# Side-chain swaps in a minibinder against FliS

The surface at issue is a mostly helical face of FliS, the flagellar export chaperone from Tatumella, where nonpolar side chains lie among polar and charged ones. The binder is an 88-residue miniprotein with two helices. Nothing here is measured: every structure and every effect on binding is a prediction.

Target sequence: MKSMTGANAYATISVESAVLSASQSQLTTLLFEGALNALAQARLYIDDGNIKGKGPALSRAMNIIENGLKGPLLEWREDPLAAQLISLYDYMVFRLLQASLHNDAAAVSEAERLLKDITSGWKQSLQLPSGQEGSL

Starting binder: DDDDDDIISLADKEQFQIKMEPILEAYRRILPILKDAIEEDKEILKDPSLSPSERRRYEEILEILENTYNKILAHYKKFKAAYDEFVQ

Each round makes a swap in the binder and compares the variant with the running best. At first that is the starting design, which cannot be placed on the target with confidence.

## Round 1: Ala37Arg

Does Ala37Arg affect how the binder is predicted to bind the target? It seems to: binding weakens. The swap puts a long, positively charged side chain in place of a methyl group on the binder's first helix. Neither version has a reliable pose, so no contact can explain the loss.

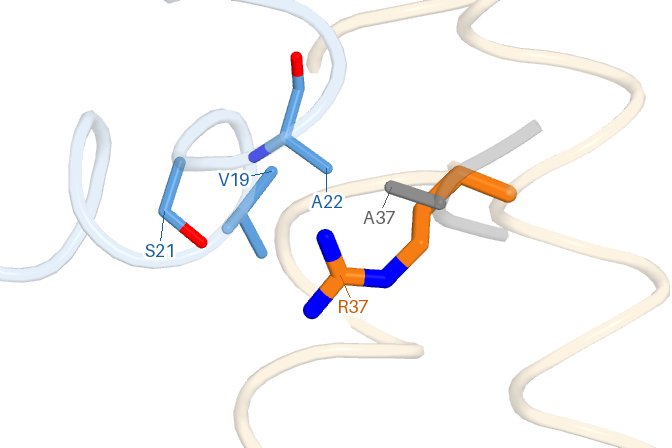
Ala37Arg near target Val19, Ser21 and Ala22, with the old binder laid onto the new pose, the old side chain gray, the new one orange and the target's residues blue. Throughout, dashed lines are the polar contacts of just the one model drawn; some don't hold up in repeat predictions, and the text doesn't count them.

## Round 2: Ala37Leu

Does Ala37Leu help or hurt predicted binding? It hurts. Leucine adds bulk without charge, and the binder's placement remains uncertain. Since arginine also loses here, size may matter more than charge, though that is a tentative inference. Alanine stays.

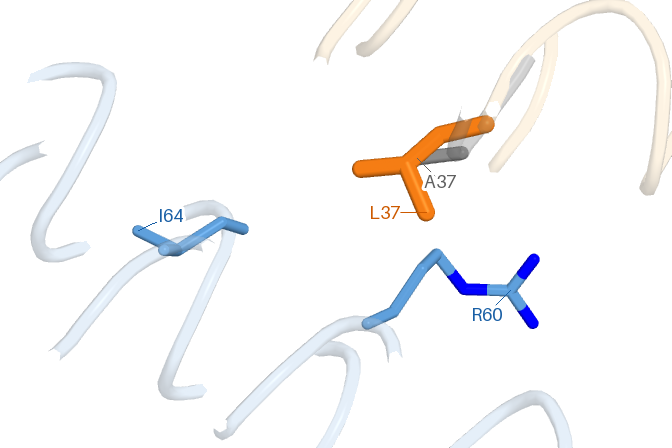
Ala37Leu near target Arg60 and Ile64, with the old binder laid onto the new pose.

## Round 3: Leu34Tyr

Is the Leu34Tyr variant predicted to be a stronger binder than the running best? No, weaker. A branched aliphatic side chain on the first helix becomes a larger ring with a hydroxyl group. With no trustworthy complex for either design, the cause is unknown.

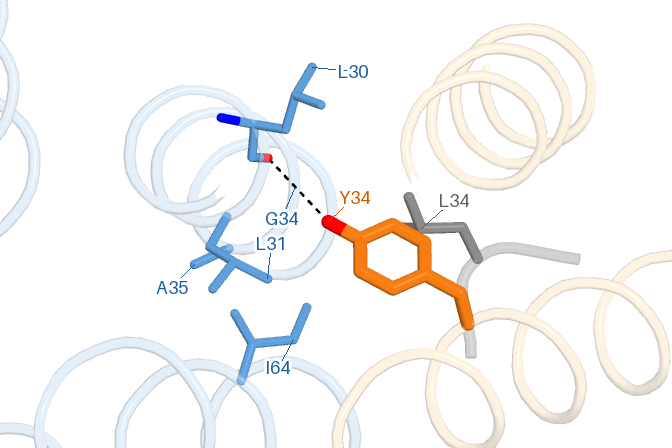
Leu34Tyr with target Leu30, Leu31, Gly34, Ala35 and Ile64.

## Round 4: Glu40Lys

Does Glu40Lys change the modelled binding? Apparently so: it weakens. The swap turns a negative charge on the first helix into a positive one, but the pose is too uncertain before and after to identify a partner on the target. Glutamate is retained.

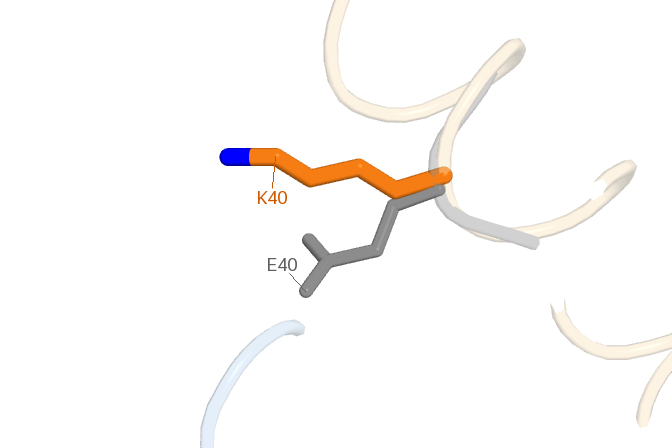
Glu40Lys, with the old binder laid onto the new pose and no target residue close enough to draw.

## Round 5: Thr68Ile

Is Thr68Ile expected to help or hurt? To hurt. This second-helix position keeps a branched side chain but trades its hydroxyl for more hydrocarbon. There is still no dependable pose from which to read contacts, and the starting design remains the running best.

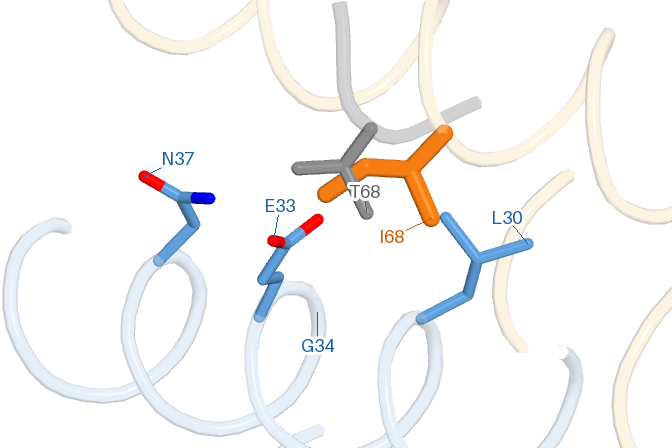
Thr68Ile with target Leu30, Glu33, Gly34 and Asn37.

## Round 6: Ile61Leu

Does the Ile61Leu variant bind more strongly than the running best in the prediction? Yes, far more strongly. A confident complex now appears, with Leu61 on the binder's second helix resting against target Ala40 and Gln41.

The two side chains are isomers, so the difference is one of shape. Isoleucine branches next to the backbone, while leucine branches a carbon farther out and sits more readily in a helix. Either feature may help the binder settle against this face. Leu61 is carried forward.

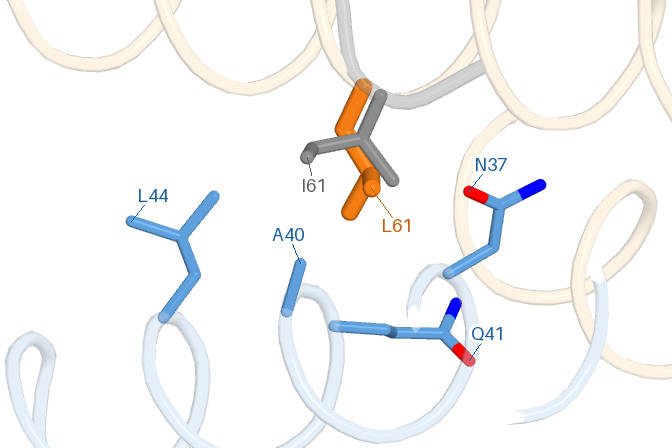
Ile61Leu with target Asn37, Ala40, Gln41 and Leu44.

## Round 7: Leu65Phe

Does Leu65Phe affect predicted binding? It seems to: binding weakens sharply. Leu65, on the second helix, lies against target Asn37. Phenylalanine keeps that contact and reaches target Gln41, while binder Asp41 gains hydrogen bonds to target Gln41 and Tyr45.

Along the first helix, however, binder Phe16, Ala26 and Leu34 lose their contacts with target Glu16, Leu27 and Gly34, respectively. A rigid ring may be too bulky for this polar spot and shift the binder. Leucine stays.

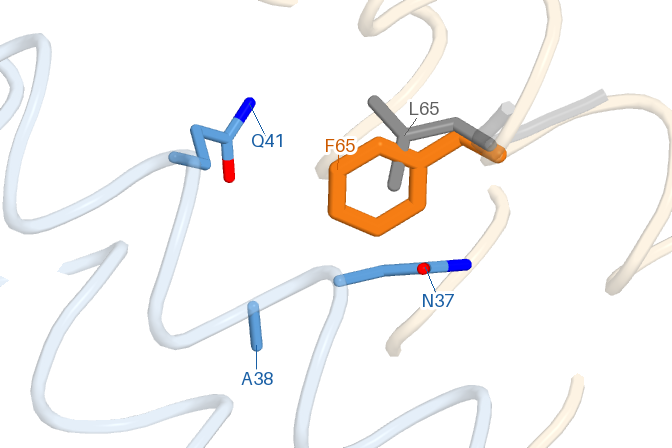
Leu65Phe with target Asn37, Ala38 and Gln41.

## Round 8: Tyr27Phe

Does Tyr27Phe help or hurt in the model? It hurts badly. Tyr27, on the first helix, presses against target Leu27, and with phenylalanine the binder can no longer be placed reliably. Only a hydroxyl is removed, and no hydrogen bond from it to the target is seen, so the contacts do not explain so large a loss.

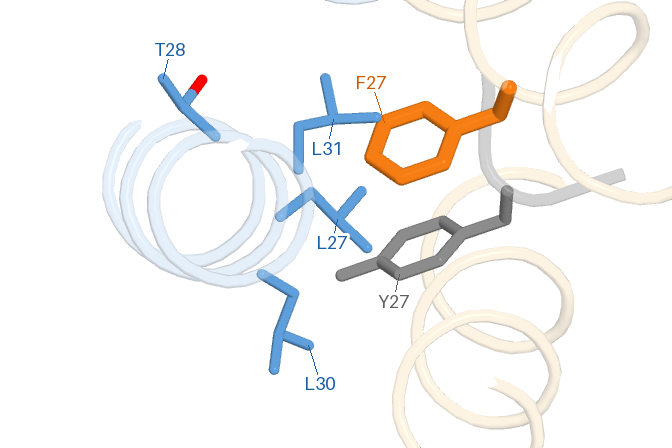
Tyr27Phe with target Leu27, Thr28, Leu30 and Leu31.

## Round 9: Ile23Asp

Is the Ile23Asp variant expected to bind more strongly than the running best? No, much more weakly. Ile23, on the first helix, nestles against target Gln24 and Leu27; with aspartate the pose becomes uncertain. The likely reason is that a short, charged side chain offers little nonpolar surface to the target's leucine and is costly to shield from water.

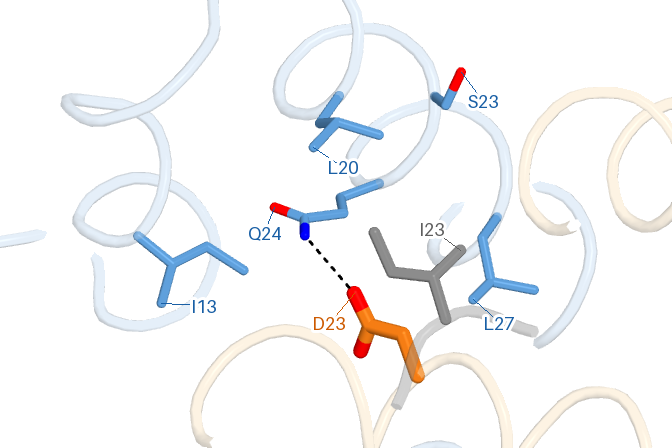
Ile23Asp with target Ile13, Leu20, Ser23, Gln24 and Leu27.

## Round 10: Phe86Glu

Does Phe86Glu alter the computed binding? It appears to: binding drops steeply. Phe86, near the end of the second helix, only grazes target Glu16, yet the glutamate variant has no reliable pose. The new charge may repel Glu16, or the ring may support the binder's own fold. So light a contact cannot settle which.

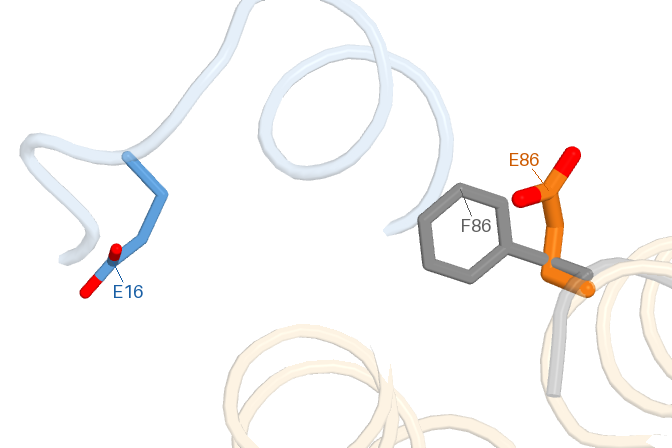
Phe86Glu with target Glu16.

## Round 11: Ile23Gln

Does Ile23Gln help or hurt predicted binding? It hurts a great deal. Glutamine keeps isoleucine's contacts with target Gln24 and Leu27 and adds a hydrogen bond to target Ser23. Elsewhere, binder Glu40 gains a hydrogen bond to target Tyr45 and binder Leu61 reaches target Leu44, while binder Ala26 leaves target Leu27.

More contacts need not mean a better design. Taken with the aspartate result, this suggests that position 23 needs a nonpolar side chain, and isoleucine stays.

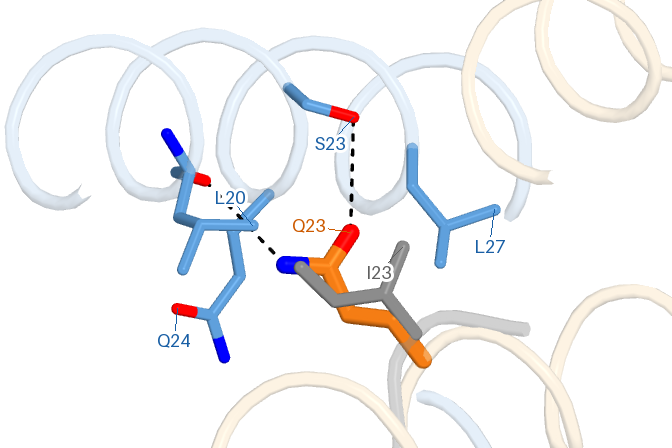
Ile23Gln with target Leu20, Ser23, Gln24 and Leu27.

## Round 12: Thr68Ile

With Leu61 in place, is the Thr68Ile variant predicted to be stronger than the running best? No, far weaker. This time the original contacts can be read: binder Thr68 lies against target Glu33 and hydrogen-bonds to target Asn37. Isoleucine leaves the pose in doubt, plausibly because its side chain cannot hydrogen-bond to these polar neighbours.

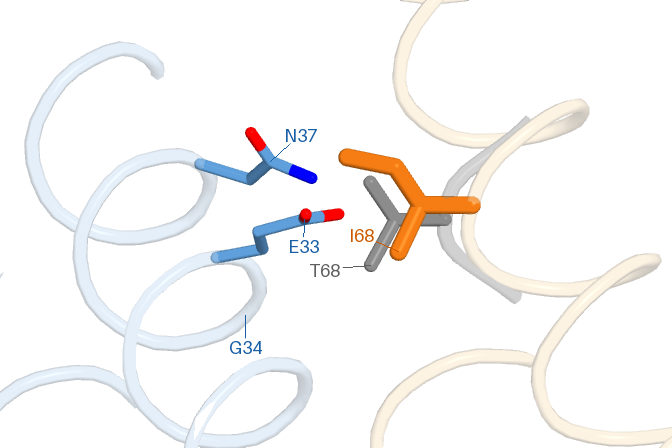
Thr68Ile with target Glu33, Gly34 and Asn37, the variant laid onto the earlier design's pose.

## Round 13: Leu65Gln

Does Leu65Gln affect the modelled binding? It seems to: binding improves. Where leucine rests on target Asn37, glutamine only brushes Asn37 and Gln41. Binder Glu40 gains a hydrogen bond to target Tyr45, and binder Asp41 bonds to target Gln41 and Tyr45. Binder Ala26, Leu34 and Leu61 lose their contacts with target Leu27, Gly34 and Ala40, respectively.

The Asp41 bonds also appear with phenylalanine at position 65, so they alone cannot explain the gain. A flexible, polar side chain may simply suit the target's nearby amides better than leucine or a ring. Gln65 joins Leu61 in the running best.

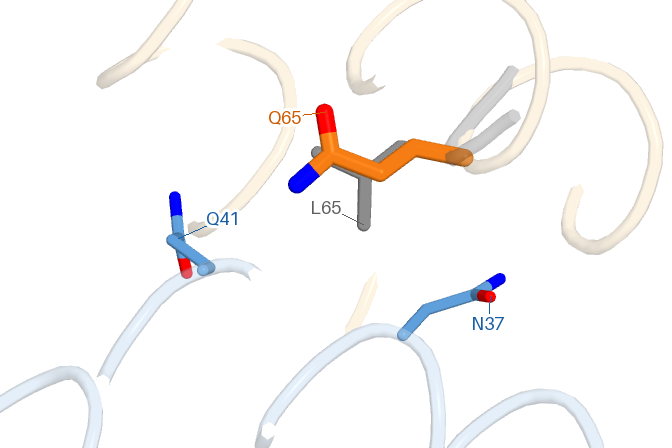
Leu65Gln with target Asn37 and Gln41.

## Round 14: Thr68Val

Is Thr68Val expected to help or hurt? To hurt severely. In the running best, binder Thr68 hydrogen-bonds to target Glu33 and Asn37. Valine makes only glancing contact with these and with target Leu30 and Gly34. Binder Lys71 also loses its salt bridge to target Glu33, and binder Glu40 now touches target Tyr45 without a hydrogen bond.

Valine is nearly threonine's shape, with a methyl in place of the hydroxyl. That points to the hydroxyl, rather than size, as what both valine and isoleucine are missing.

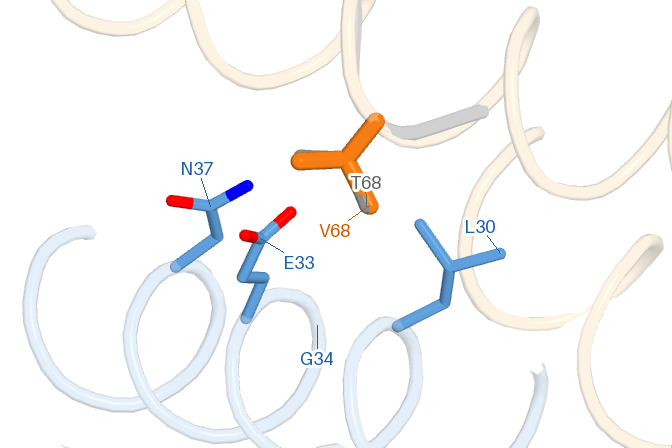
Thr68Val with target Leu30, Glu33, Gly34 and Asn37.

## Round 15: Asp41Gly

Is the Asp41Gly variant a stronger binder than the running best, as computed? No, much weaker. Asp41, on the first helix, hydrogen-bonds to target Gln41 and Tyr45, whereas glycine is left with a faint contact to Gln41. The lost hydrogen bonding is a likely cause, and glycine's flexibility may also loosen the helix.

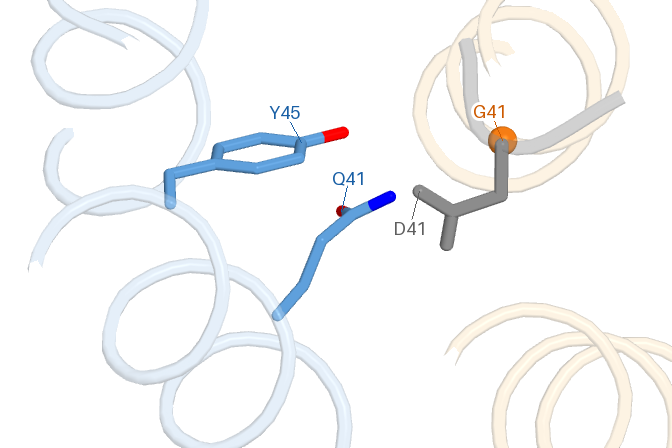
Asp41Gly with target Gln41 and Tyr45.

## Round 16: Ile30Leu

Does Ile30Leu change predicted binding? It seems to: binding improves. Both side chains sit on the first helix against target Leu31 and Ile64, so the direct partners are unchanged. The difference appears nearby, where binder Ile23 and Ala26 regain contact with target Leu27. Leucine's shape probably lets this stretch of helix lie more snugly on the nonpolar patch. Leu30 is carried forward with Leu61 and Gln65.

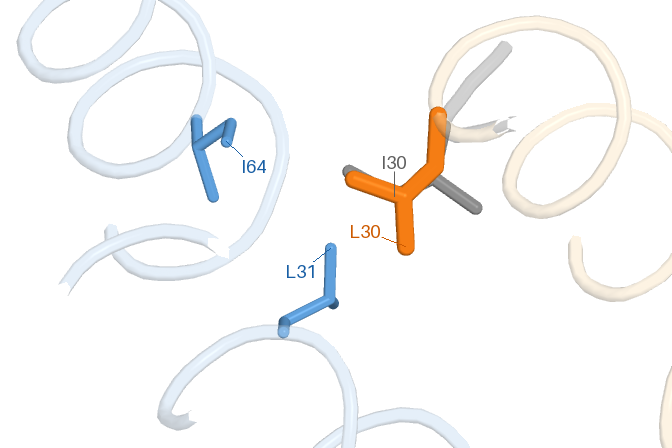
Ile30Leu with target Leu31 and Ile64.

## Round 17: Ala26Met

Does Ala26Met help or hurt in the prediction? Neither. Ala26, on the first helix, touches target Leu27, and the longer methionine extends to target Leu31 and Gly68 as well. There seems to be room for it, but the added packing brings no clear gain, perhaps because it costs a flexible chain its freedom. Alanine stays.

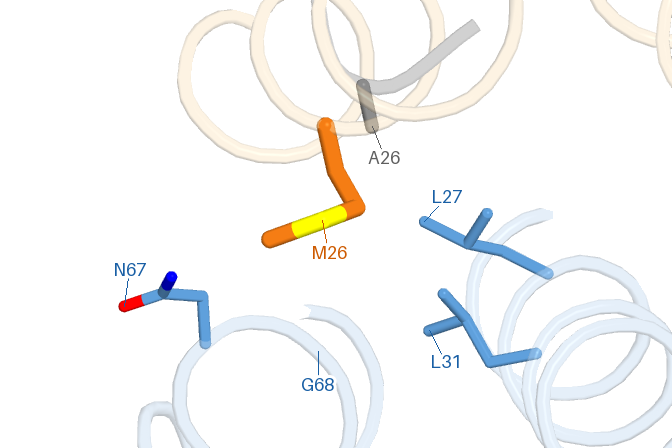
Ala26Met with target Leu27, Leu31, Asn67 and Gly68.

## Round 18: Lys19Glu

Is the Lys19Glu variant predicted to be stronger than the running best? No, about equivalent. Either side chain rests against target Leu20 from the first helix, although binder Met20 loses its own contact with that leucine in the variant. The contact probably uses the hydrocarbon stem that lysine and glutamate share, leaving the charge unimportant. Lysine is kept.

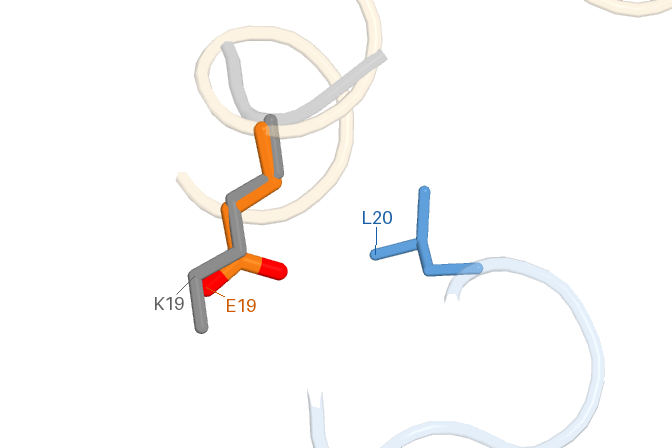
Lys19Glu with target Leu20.

## Round 19: Asp41Thr

Does Asp41Thr affect the computed binding? It doesn't appear to. Threonine keeps aspartate's hydrogen bond to target Gln41 but not the one to target Tyr45, and binder Met20 loses contact with target Leu20. Set beside the glycine result, this suggests that a side chain able to bond to Gln41 is enough, with no need for a negative charge. Aspartate stays.

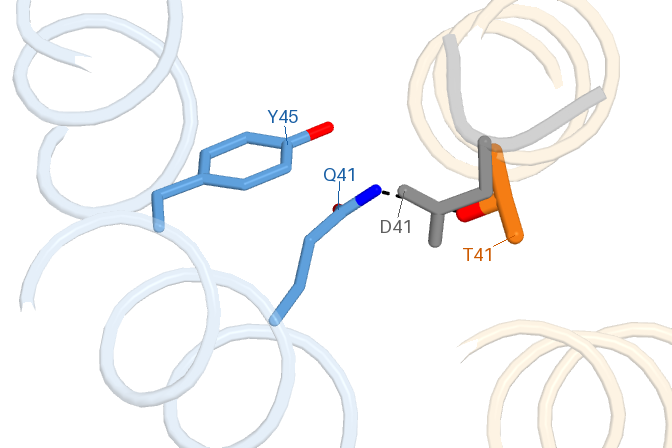
Asp41Thr with target Gln41 and Tyr45.

## The overall best: Ile30Leu/Ile61Leu/Leu65Gln

The best design is the one from round 16. It has a confident modelled interface and is predicted to bind far better than the start, with Ile61Leu making the largest step.

Final binder: DDDDDDIISLADKEQFQIKMEPILEAYRRLLPILKDAIEEDKEILKDPSLSPSERRRYEELLEIQENTYNKILAHYKKFKAAYDEFVQ

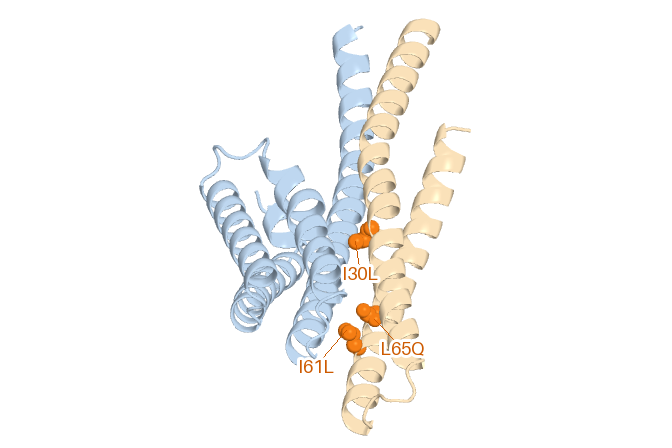
The whole final complex, with the target pale blue, the binder pale orange and the side chains that differ from the start as orange spheres.

## What FliS wants from a binder

The predictions favor nonpolar packing along target Leu20, Leu27, Leu31 and Ile64. Binder Phe16 and Met20 cover Leu20, binder Ile23 and Tyr27 meet Leu27, and binder Leu30 lies on Leu31 and Ile64. Leucine is preferred to isoleucine at position 30, and also at position 61, against target Gln41. Binder position 19 tolerates either charge, and position 26 takes alanine or methionine.

At the polar parts of the face, they favor matching polar groups: the hydroxyl of binder Thr68 for target Glu33 and Asn37, aspartate or threonine at binder position 41 for target Gln41, and glutamine at binder position 65. The final model also has salt bridges from binder Glu40, Arg57 and Lys71 to target Arg60, Asp48 and Glu33, respectively, though their individual worth is not established.

The predictions argue against aspartate or glutamine at binder position 23, a purely nonpolar side chain at 68, glycine at 41 and phenylalanine at 65. They also favor keeping Tyr27 and Phe86, for reasons the contacts leave open. Larger side chains at 34 and 37 and lysine at 40 look unfavorable too, but that evidence comes only from designs without a reliable pose.